# Recognizing a Mixed Surface on the HU Protein

How does an antibody grip a surface where charged and oily side chains lie side by side? This site on HU, a DNA-binding protein from Bacillota, combines a helical face of carboxylates and hydrophobic groups with a nearby arginine. The binder, an antibody Fv, must accommodate all three.

Target sequence: MNKKELVEIVSVKHDLTKKEADILVDTVFDTMIETMMNGEKVLISGFGTFKVNERKARKGVSPKTKEAILIPESRTITFKPSNKLKDAMN

Starting design: VH: EVQLVQSGAEVKKPGSSVKVSCKASGGSFRNSAISWVRQAPGQGLEWMGVIIPIEGYTNYAQKFQGRVTITADESTSTAYMELSSLRSEDTAVYYCARVLLGGYYRDYWGQGTLVTVSS VL: NFMLTQPHSVSESPGKTVTISCTRSSGGSGVLFVQWYQQRPGSAPTTVIYENKKRPSGVPDRFSGSIDSSSNSASLTISGLKTEDEADYYCQSVQFSRMILVFGGGTKLTVL

Structure prediction before any mutation:
């Protein structure tokens, strides 16, 4: 399933035009992205949690050269499914 | 070490087309969002569109829909913006701006390309 | 769809502090995400603040960014103002689902 297919389902189920449904779906994902860009988690009850993980700049050793290097700060996003979602999958 | 180098200035006649290039270095070219932004003399910045090569994704501002085409050549790490049916109002400096995906949202700008449309 | 509004111009004396506002229209949601650019005459824009508050390497710490969620606005603050800071300043946000860049109208900073 891609975004276009999701928009089409929302459009049919809620008696919306595809344009209206597209705006609604965009708003959901844009809000989630903006929240995470500010370092805040997104918790969707019954679905799961999107968590922002930040790693500070640190000293390390290059596995290739064996020399000391600076590892720059980085940011990742992880998803943890809710227990309800995990149980539904079994 | 992220760098964007654009093609040189161009003078065009009304009704013709222009194609501006933007050669990127540093980071993964295909895992980038590359936008084109123009600035008419004495005016602000105006977004024209974006390409994300890894996703095969393009999006154009409605004002330019039908006249603008944005493409990428991964073998040369170069993005292109082509604007057709040029008018005098299209006289502007055209910029490319790049964000490497998968990290902090930090963009880098090309030096700009002056396109002059005159009869 | 949303718009970003900036004052058209601001002015202040060398050594003083100036704040440039950037207000998102009511069409925006939740948490504000803003980039700030400096553009000197004849030059390309350069990033002075990214992700609301972060400074790229080489940008002086007298440049700072902030957001105010209650007023749906962001601010660029320049302390210890220098004549070389005289430029146009743009705020920019992103509609991430479509990767649309949204620019403010720009603010001309004059250092008197």
């Amino acid at each position: 399933m891609n975004k276009k297919e999701l928009v089409e389902i929302v459009s049919v189920k809620h008696d919306l035009t595809k344009k209206e449904a597209d705006i609604l779906v965009d708003t959901v994902f844009d809000t989630m992205i903006e929240t995470m860009m500010n370092g805040e988690k997104v918790l969707i009850s019954g679905f799961g949690t999107f968590k922002v993980n930040e790693r500070k700049a640190r000293k390390g050793v290059s596995p290739k050269t064996k020399e000391a290097i600076l590892i720059p700060e980085s940011r990742t996003i992880t998803f943890k499914p809710s227990n309800k979602l995990k149980d539904a999958m079994n | 070490e992220v760098q964007l180098v654009q093609s040189g200035a161009e003078v065009k006649k009304p009704g013709s087309s222009v194609k501006v290039s933007c050669k990127a270095s540093g980071g993964s070219f295909r895992n980038s969002a590359i936008s084109w932004v123009r600035q008419a003399p004495g005016q602000g910045l105006e977004w024209m569109g974006v390409i994300i090569p890894i996703e095969g994704y393009t999006n154009y501002a409605q004002k330019f829909q039908g006249r603008v085409t944005i493409t990428a050549d991964e073998s040369t790490s170069t993005a292109y913006m082509e604007l057709s049916s040029l008018r005098s109002e299209d006289t502007a400096v055209y910029y490319c701006a790049r964000v490497l995906l998968g990290g902090y949202y930090r963009d880098y700008w090309g030096q700009g390309t002056l396109v002059t449309v005159s009869s | 769809n949303f718009m970003l509004t900036q004052p058209h111009s601001v002015s202040e004396s060398p050594g003083k502090t100036v704040t440039i506002s950037c207000t998102r229209s009511s069409g925006g949601s939740g948490v504000l995400f803003v980039q700030w650019y400096q553009q000197r005459p004849g030059s390309a824009p350069t990033t002075v603040i990214y992700e609301n508050k972060k400074r790229p390497s080489g940008v002086p710490d007298r440049f700072s960014g902030s957001i105010d969620s209650s007023s749906n606005s962001a601010s660029l603050t320049i302390s210890g103002l220098k004549t070389e800071d005289e430029a146009d300043y743009y705020c920019q946000s992103v509609q991430f689902s479509r990767m649309i860049l949204v620019f403010g109208g720009g603010t001309k900073l004059t250092v008197l």

Numbering is sequential along each chain rather than by an antibody scheme. Every structure and outcome here is computed; none is measured.

## 1. Light-chain E51D and S97Y

Under E51D and S97Y, predicted affinity moves downward. In the starting design, light-chain E51 in CDR-L2 forms a salt bridge with target R75, and S97 in CDR-L3 hydrogen-bonds to target D26 and D30. One mutation shortens the acid and the other displaces the hydroxyl, but the variant has no reliable pose to show which matters. The start remains the working design.

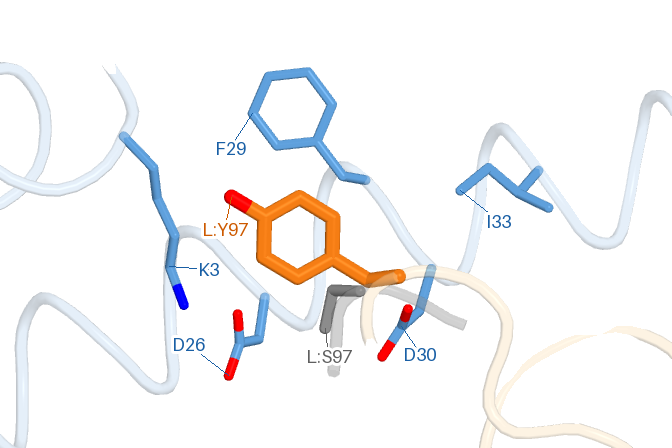
Light-chain S97Y, with the old side chain gray, the new one orange, and target residues including D26, F29 and D30 blue. In every panel, a dashed line is a polar contact in that particular model; the description keeps to bonds found in a majority of the models.

## 2. Light-chain S29I and F33D

This variant, set against the working design, is a weaker predicted binder. In CDR-L1, light-chain S29 only grazes target T31 and E34, while F33 rests against target M37. Aspartate would be a poor partner for methionine, though the new geometry is uncertain and either mutation could be responsible.

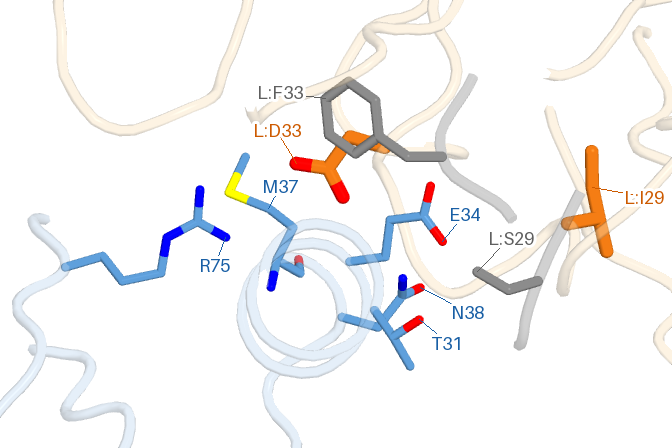
Light-chain S29I and F33D laid onto the earlier pose, near target T31, E34 and M37.

## 3. Heavy-chain Y104G

Compared with the working design, Y104G is computed to be about equivalent. The CDR-H3 tyrosine lies against target E73 and R75; glycine keeps no lasting contact. New interactions may compensate: light-chain V31 meets target E34, the L32 backbone hydrogen-bonds to target N38, and Y50 to target E73. The mutation is not retained.

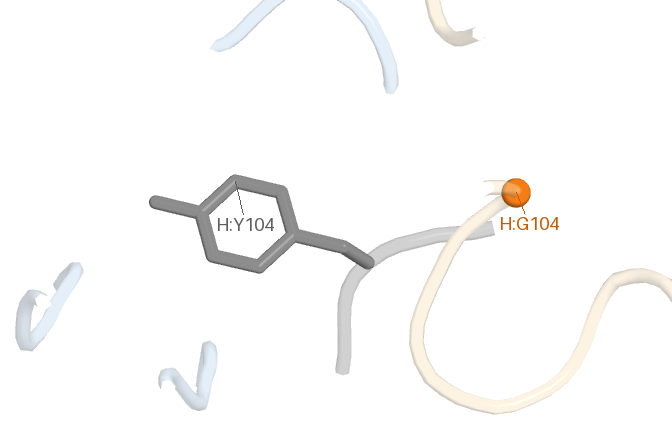
Heavy-chain Y104G, with the old binder laid onto the new pose and no target residue near enough to draw.

## 4. Light-chain L32D and S97K

The predicted binding outlook for L32D with S97K is negative. Light-chain L32 only brushes target N38, whereas S97 hydrogen-bonds to target D26 and D30. Lysine might seem suited to those acids, but the variant cannot be placed reliably, so contacts do not explain the loss.

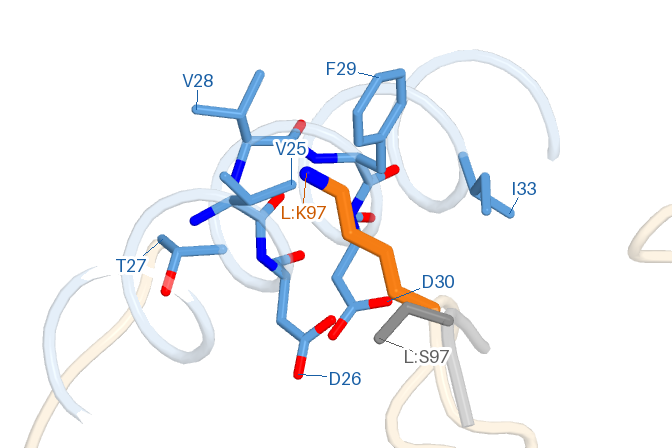
Light-chain S97K laid onto the earlier pose, near target D26, F29 and D30.

## 5. Light-chain K54R and S97T

Think of K54R with S97T as a predicted upgrade to binding. Light-chain R54 remains near the like charge of target R75, but adds salt bridges to target E54 and E73 that lysine lacks. Light-chain T97 preserves serine's hydrogen bonds and, with an extra methyl group, presses against target F29 and D30. Either gain could contribute, and both mutations enter the working design.

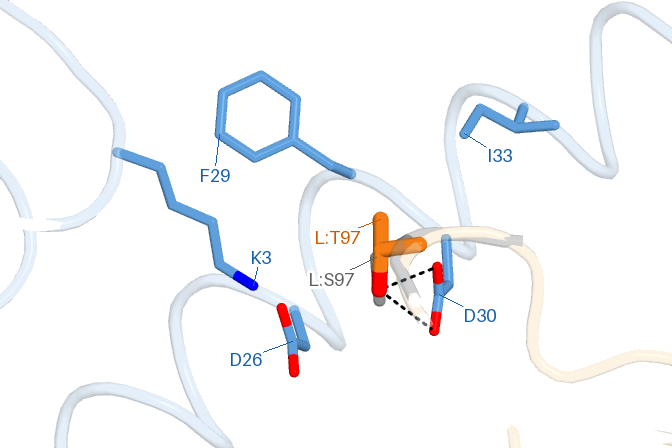
Light-chain S97T beside target D26, F29 and D30.

## 6. Light-chain F33E and F96Y

Under F33E and F96Y, predicted affinity falls steeply. Both light-chain phenylalanines contact target M37, and F96 also covers target I33 and E34. A charge and a hydroxyl may be costly to bury in this largely nonpolar patch, although no dependable pose emerges to confirm it.

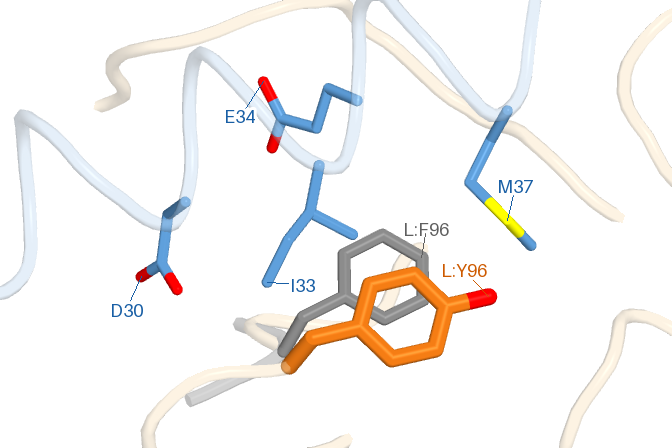
Light-chain F96Y laid onto the earlier pose, near target I33, E34 and M37.

## 7. Light-chain V31L and E51I

This variant is predicted to be a much weaker binder than the working design. V31L enlarges a side chain that sits against target E34 and N38, while E51I removes the charge paired with target R75. The resulting arrangement is unresolved.

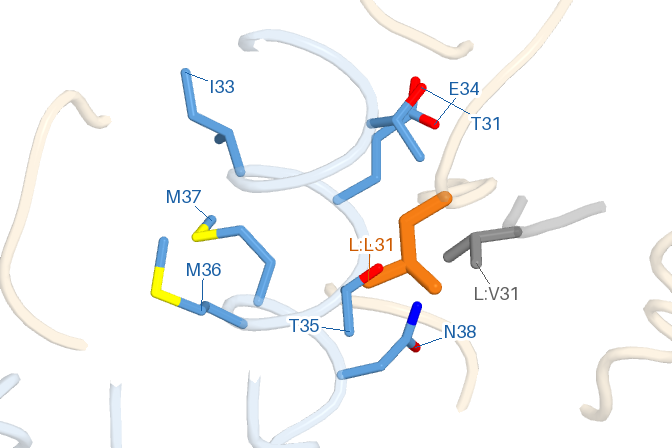
Light-chain V31L laid onto the earlier pose, near target E34, M37 and N38.

## 8. Light-chain E51L

Against the working design, E51L alone is computed to be far worse. Leucine is similar to glutamate in size but cannot form its salt bridge with target R75, and the complex has no well-defined pose. Losing that charge pair is the likely cause, and could also account for the preceding variant.

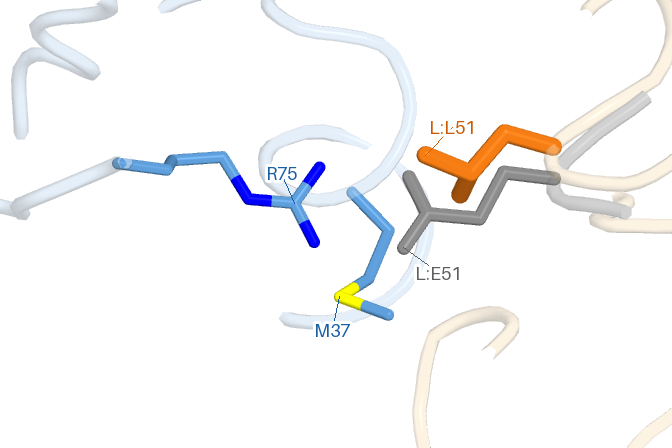
Light-chain E51L laid onto the earlier pose, near target M37 and R75.

## 9. Light-chain N52S and T97L

The predicted binding outlook for N52S with T97L is strongly positive. Light-chain S52 retains asparagine's hydrogen bond to target N38. Light-chain L97 gives up threonine's side-chain hydrogen bonds, keeps the backbone bond to target D30, and nestles against target D26, F29, D30 and I33. Nonpolar burial plausibly outweighs polar bonds for which water competes.

Light-chain F33 also gains contacts with target E34 and N38, while heavy-chain G103 loses a backbone hydrogen bond to target R75. Neither mutation can be credited alone, and both are carried forward.

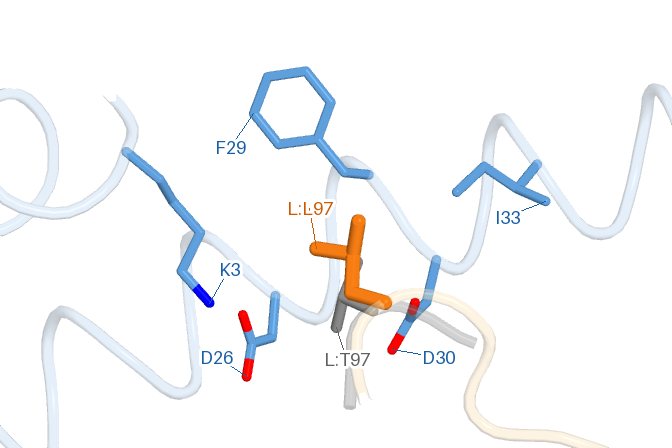
Light-chain T97L among target D26, F29, D30 and I33.

## 10. Light-chain R98K

Think of R98K as an upgrade to modelled binding. Like arginine, this CDR-L3 lysine bridges to target D22 and D26 while lying near the positive target K3. Light-chain L97 gains contact with target K3 and loses packing against D30, and light-chain F33 loses its backbone bond to target E34 and its contact with N38. These shifts do not clearly explain the gain. K98 joins the working design.

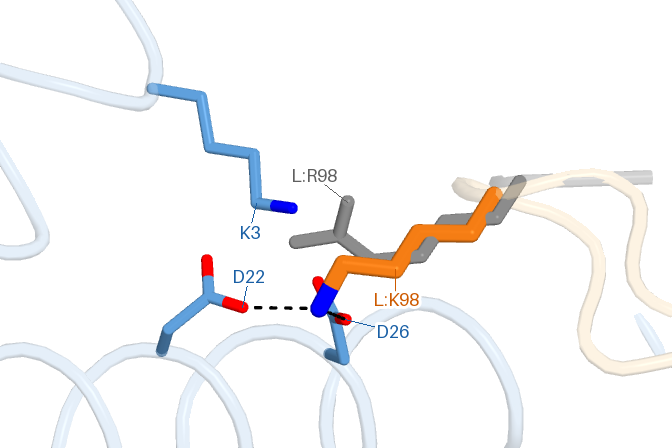
Light-chain R98K beside target K3, D22 and D26.

## 11. Heavy-chain Y104G and light-chain F33M

Under Y104G and F33M, expected affinity moves downward. Glycine removes the tyrosine's contacts with target E73 and R75, which now include a hydrogen bond to E73. Light-chain M33 keeps phenylalanine's contacts with target E34 and M37 and adds N38, but heavy-chain Y105 leaves target M37. Y104G alone is roughly neutral in variant 3, which casts suspicion on F33M, though the background has since changed.

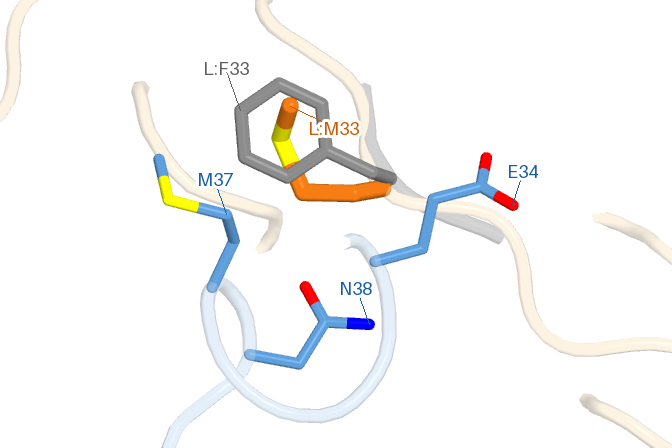
Light-chain F33M beside target E34, M37 and N38.

## 12. Light-chain Q95K

The Q95K variant is predicted to bind about as well as the working design. Glutamine and lysine both merely skim target D30, so the added positive charge finds no salt bridge. Q95 stays.

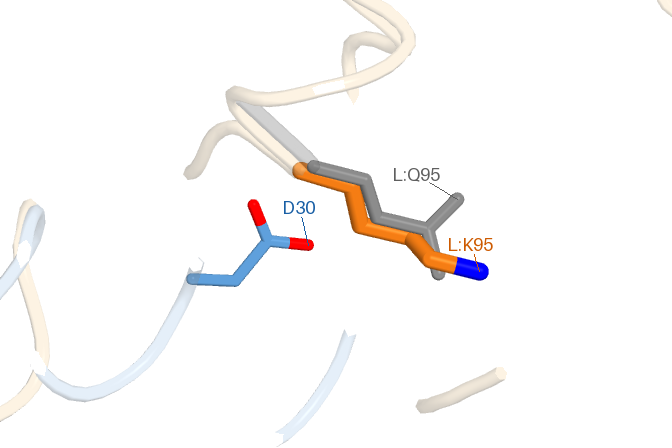
Light-chain Q95K near target D30.

## 13. Light-chain L32T and E51R

Relative to the working design, L32T with E51R is computed to be far worse. Light-chain T32 preserves the backbone hydrogen bond to target N38. Light-chain R51 reaches target E73 for a salt bridge, but puts a positive charge against target R75, glutamate's former partner. Heavy-chain Y104 loses its hydrogen bond to target E73 and its contact with R75, and Y105 leaves target M37. Charge reversal is the likelier cause.

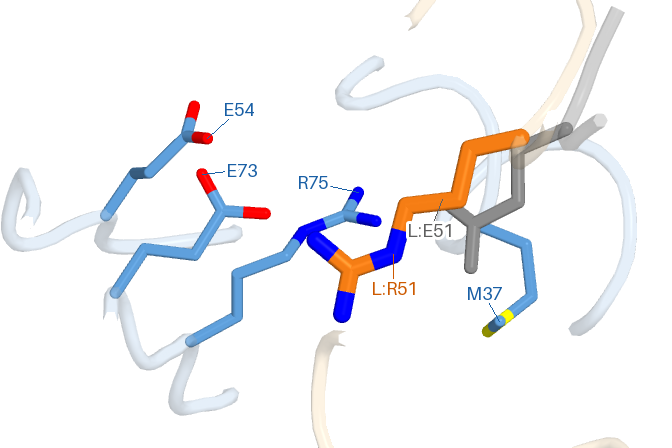
Light-chain E51R near target E54, E73 and R75.

## 14. Light-chain V31E and F33W

The modelled binding outlook for V31E with F33W is negative. Light-chain E31 keeps valine's contact with target N38 and adds a backbone hydrogen bond, but approaches the like charge of target E40. Light-chain W33 retains target M37 and loses E34. Light-chain L32 and S52 lose their hydrogen bonds to target N38, and heavy-chain Y105 again leaves target M37. Repulsion, bulk or both may be responsible.

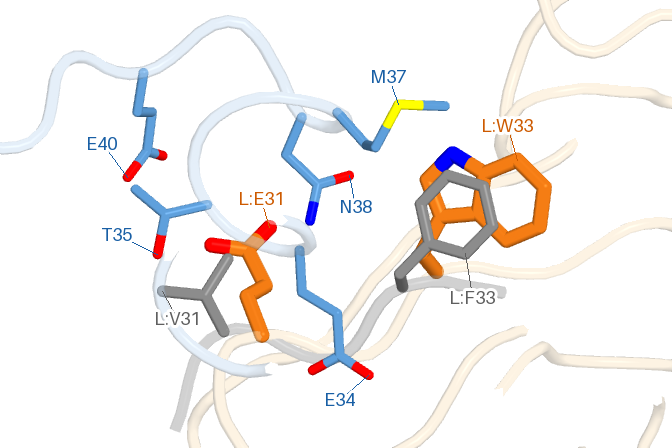
Light-chain V31E and F33W near target M37, N38 and E40.

## 15. Light-chain E51G and F96R

Think of E51G with F96R as a large predicted downgrade to binding. Glycine deletes the partner of target R75, and arginine replaces the ring covering target I33, E34 and M37. Both changes are plausibly harmful, but no trustworthy structure is available to separate them.

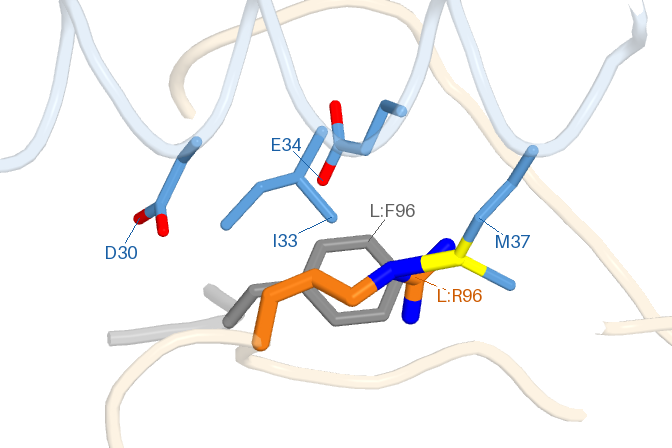
Light-chain F96R near target I33, E34 and M37.

## 16. Light-chain L97W

Under L97W, predicted affinity drops sharply. Tryptophan keeps leucine's contacts with target K3, F29 and I33 and the backbone bond to D30, but loses contact with target D26. That modest change hardly explains so large a loss; the broad, rigid indole may fit less well than leucine. L97 stays.

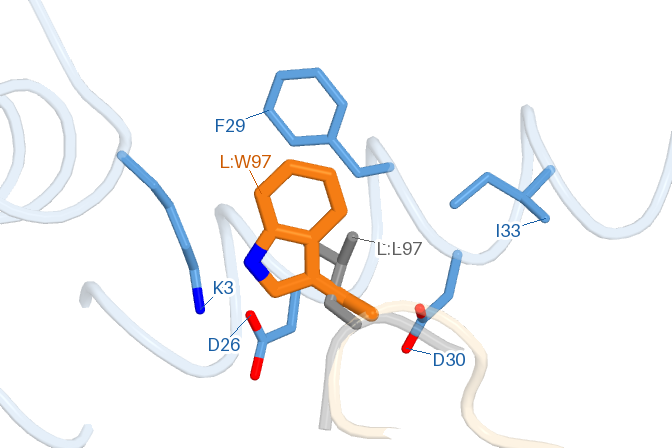
Light-chain L97W among target K3, D26, F29 and I33.

## What this target asks of a binder

The best design is variant 10, which carries light-chain N52S, K54R, S97L and R98K and is predicted to bind far better than the start.

Final design: VH: EVQLVQSGAEVKKPGSSVKVSCKASGGSFRNSAISWVRQAPGQGLEWMGVIIPIEGYTNYAQKFQGRVTITADESTSTAYMELSSLRSEDTAVYYCARVLLGGYYRDYWGQGTLVTVSS VL: NFMLTQPHSVSESPGKTVTISCTRSSGGSGVLFVQWYQQRPGSAPTTVIYESKRRPSGVPDRFSGSIDSSSNSASLTISGLKTEDEADYYCQSVQFLKMILVFGGGTKLTVL

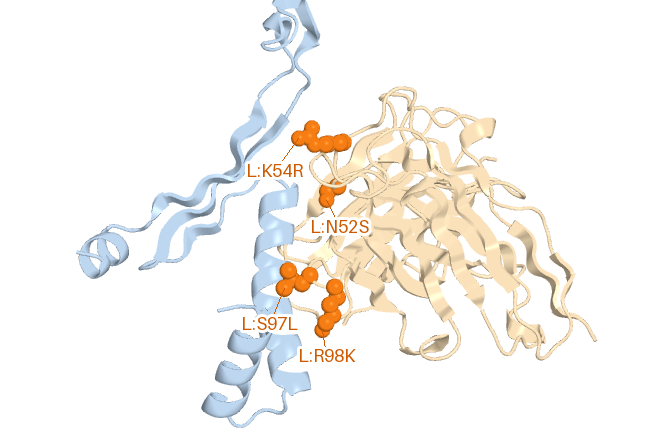
The final complex, with the target pale blue, the binder pale orange, and side chains that differ from the start as orange spheres.

The predictions favor a nonpolar center flanked by charge pairs, supplied mostly by the light chain. In the center, light-chain L97 meets target F29 and I33, while light-chain F33 and F96 and heavy-chain Y105 gather around target M37. Light-chain S52 and the L32 backbone offer hydrogen bonds to target N38.

On one flank, lysine is favored over arginine at light-chain 98, opposite target D22 and D26. On the other, light-chain R54 pairs with target E54 and E73, and light-chain E51 with target R75. Every variant that replaces this glutamate fares worse.

The predictions argue against losing E51 or placing tryptophan at light-chain 97 and, less conclusively because the mutations come in pairs, against replacing either phenylalanine. Light-chain 95 tolerates lysine, and heavy-chain 104 tolerates glycine at least in the starting design, but neither change is expected to strengthen binding.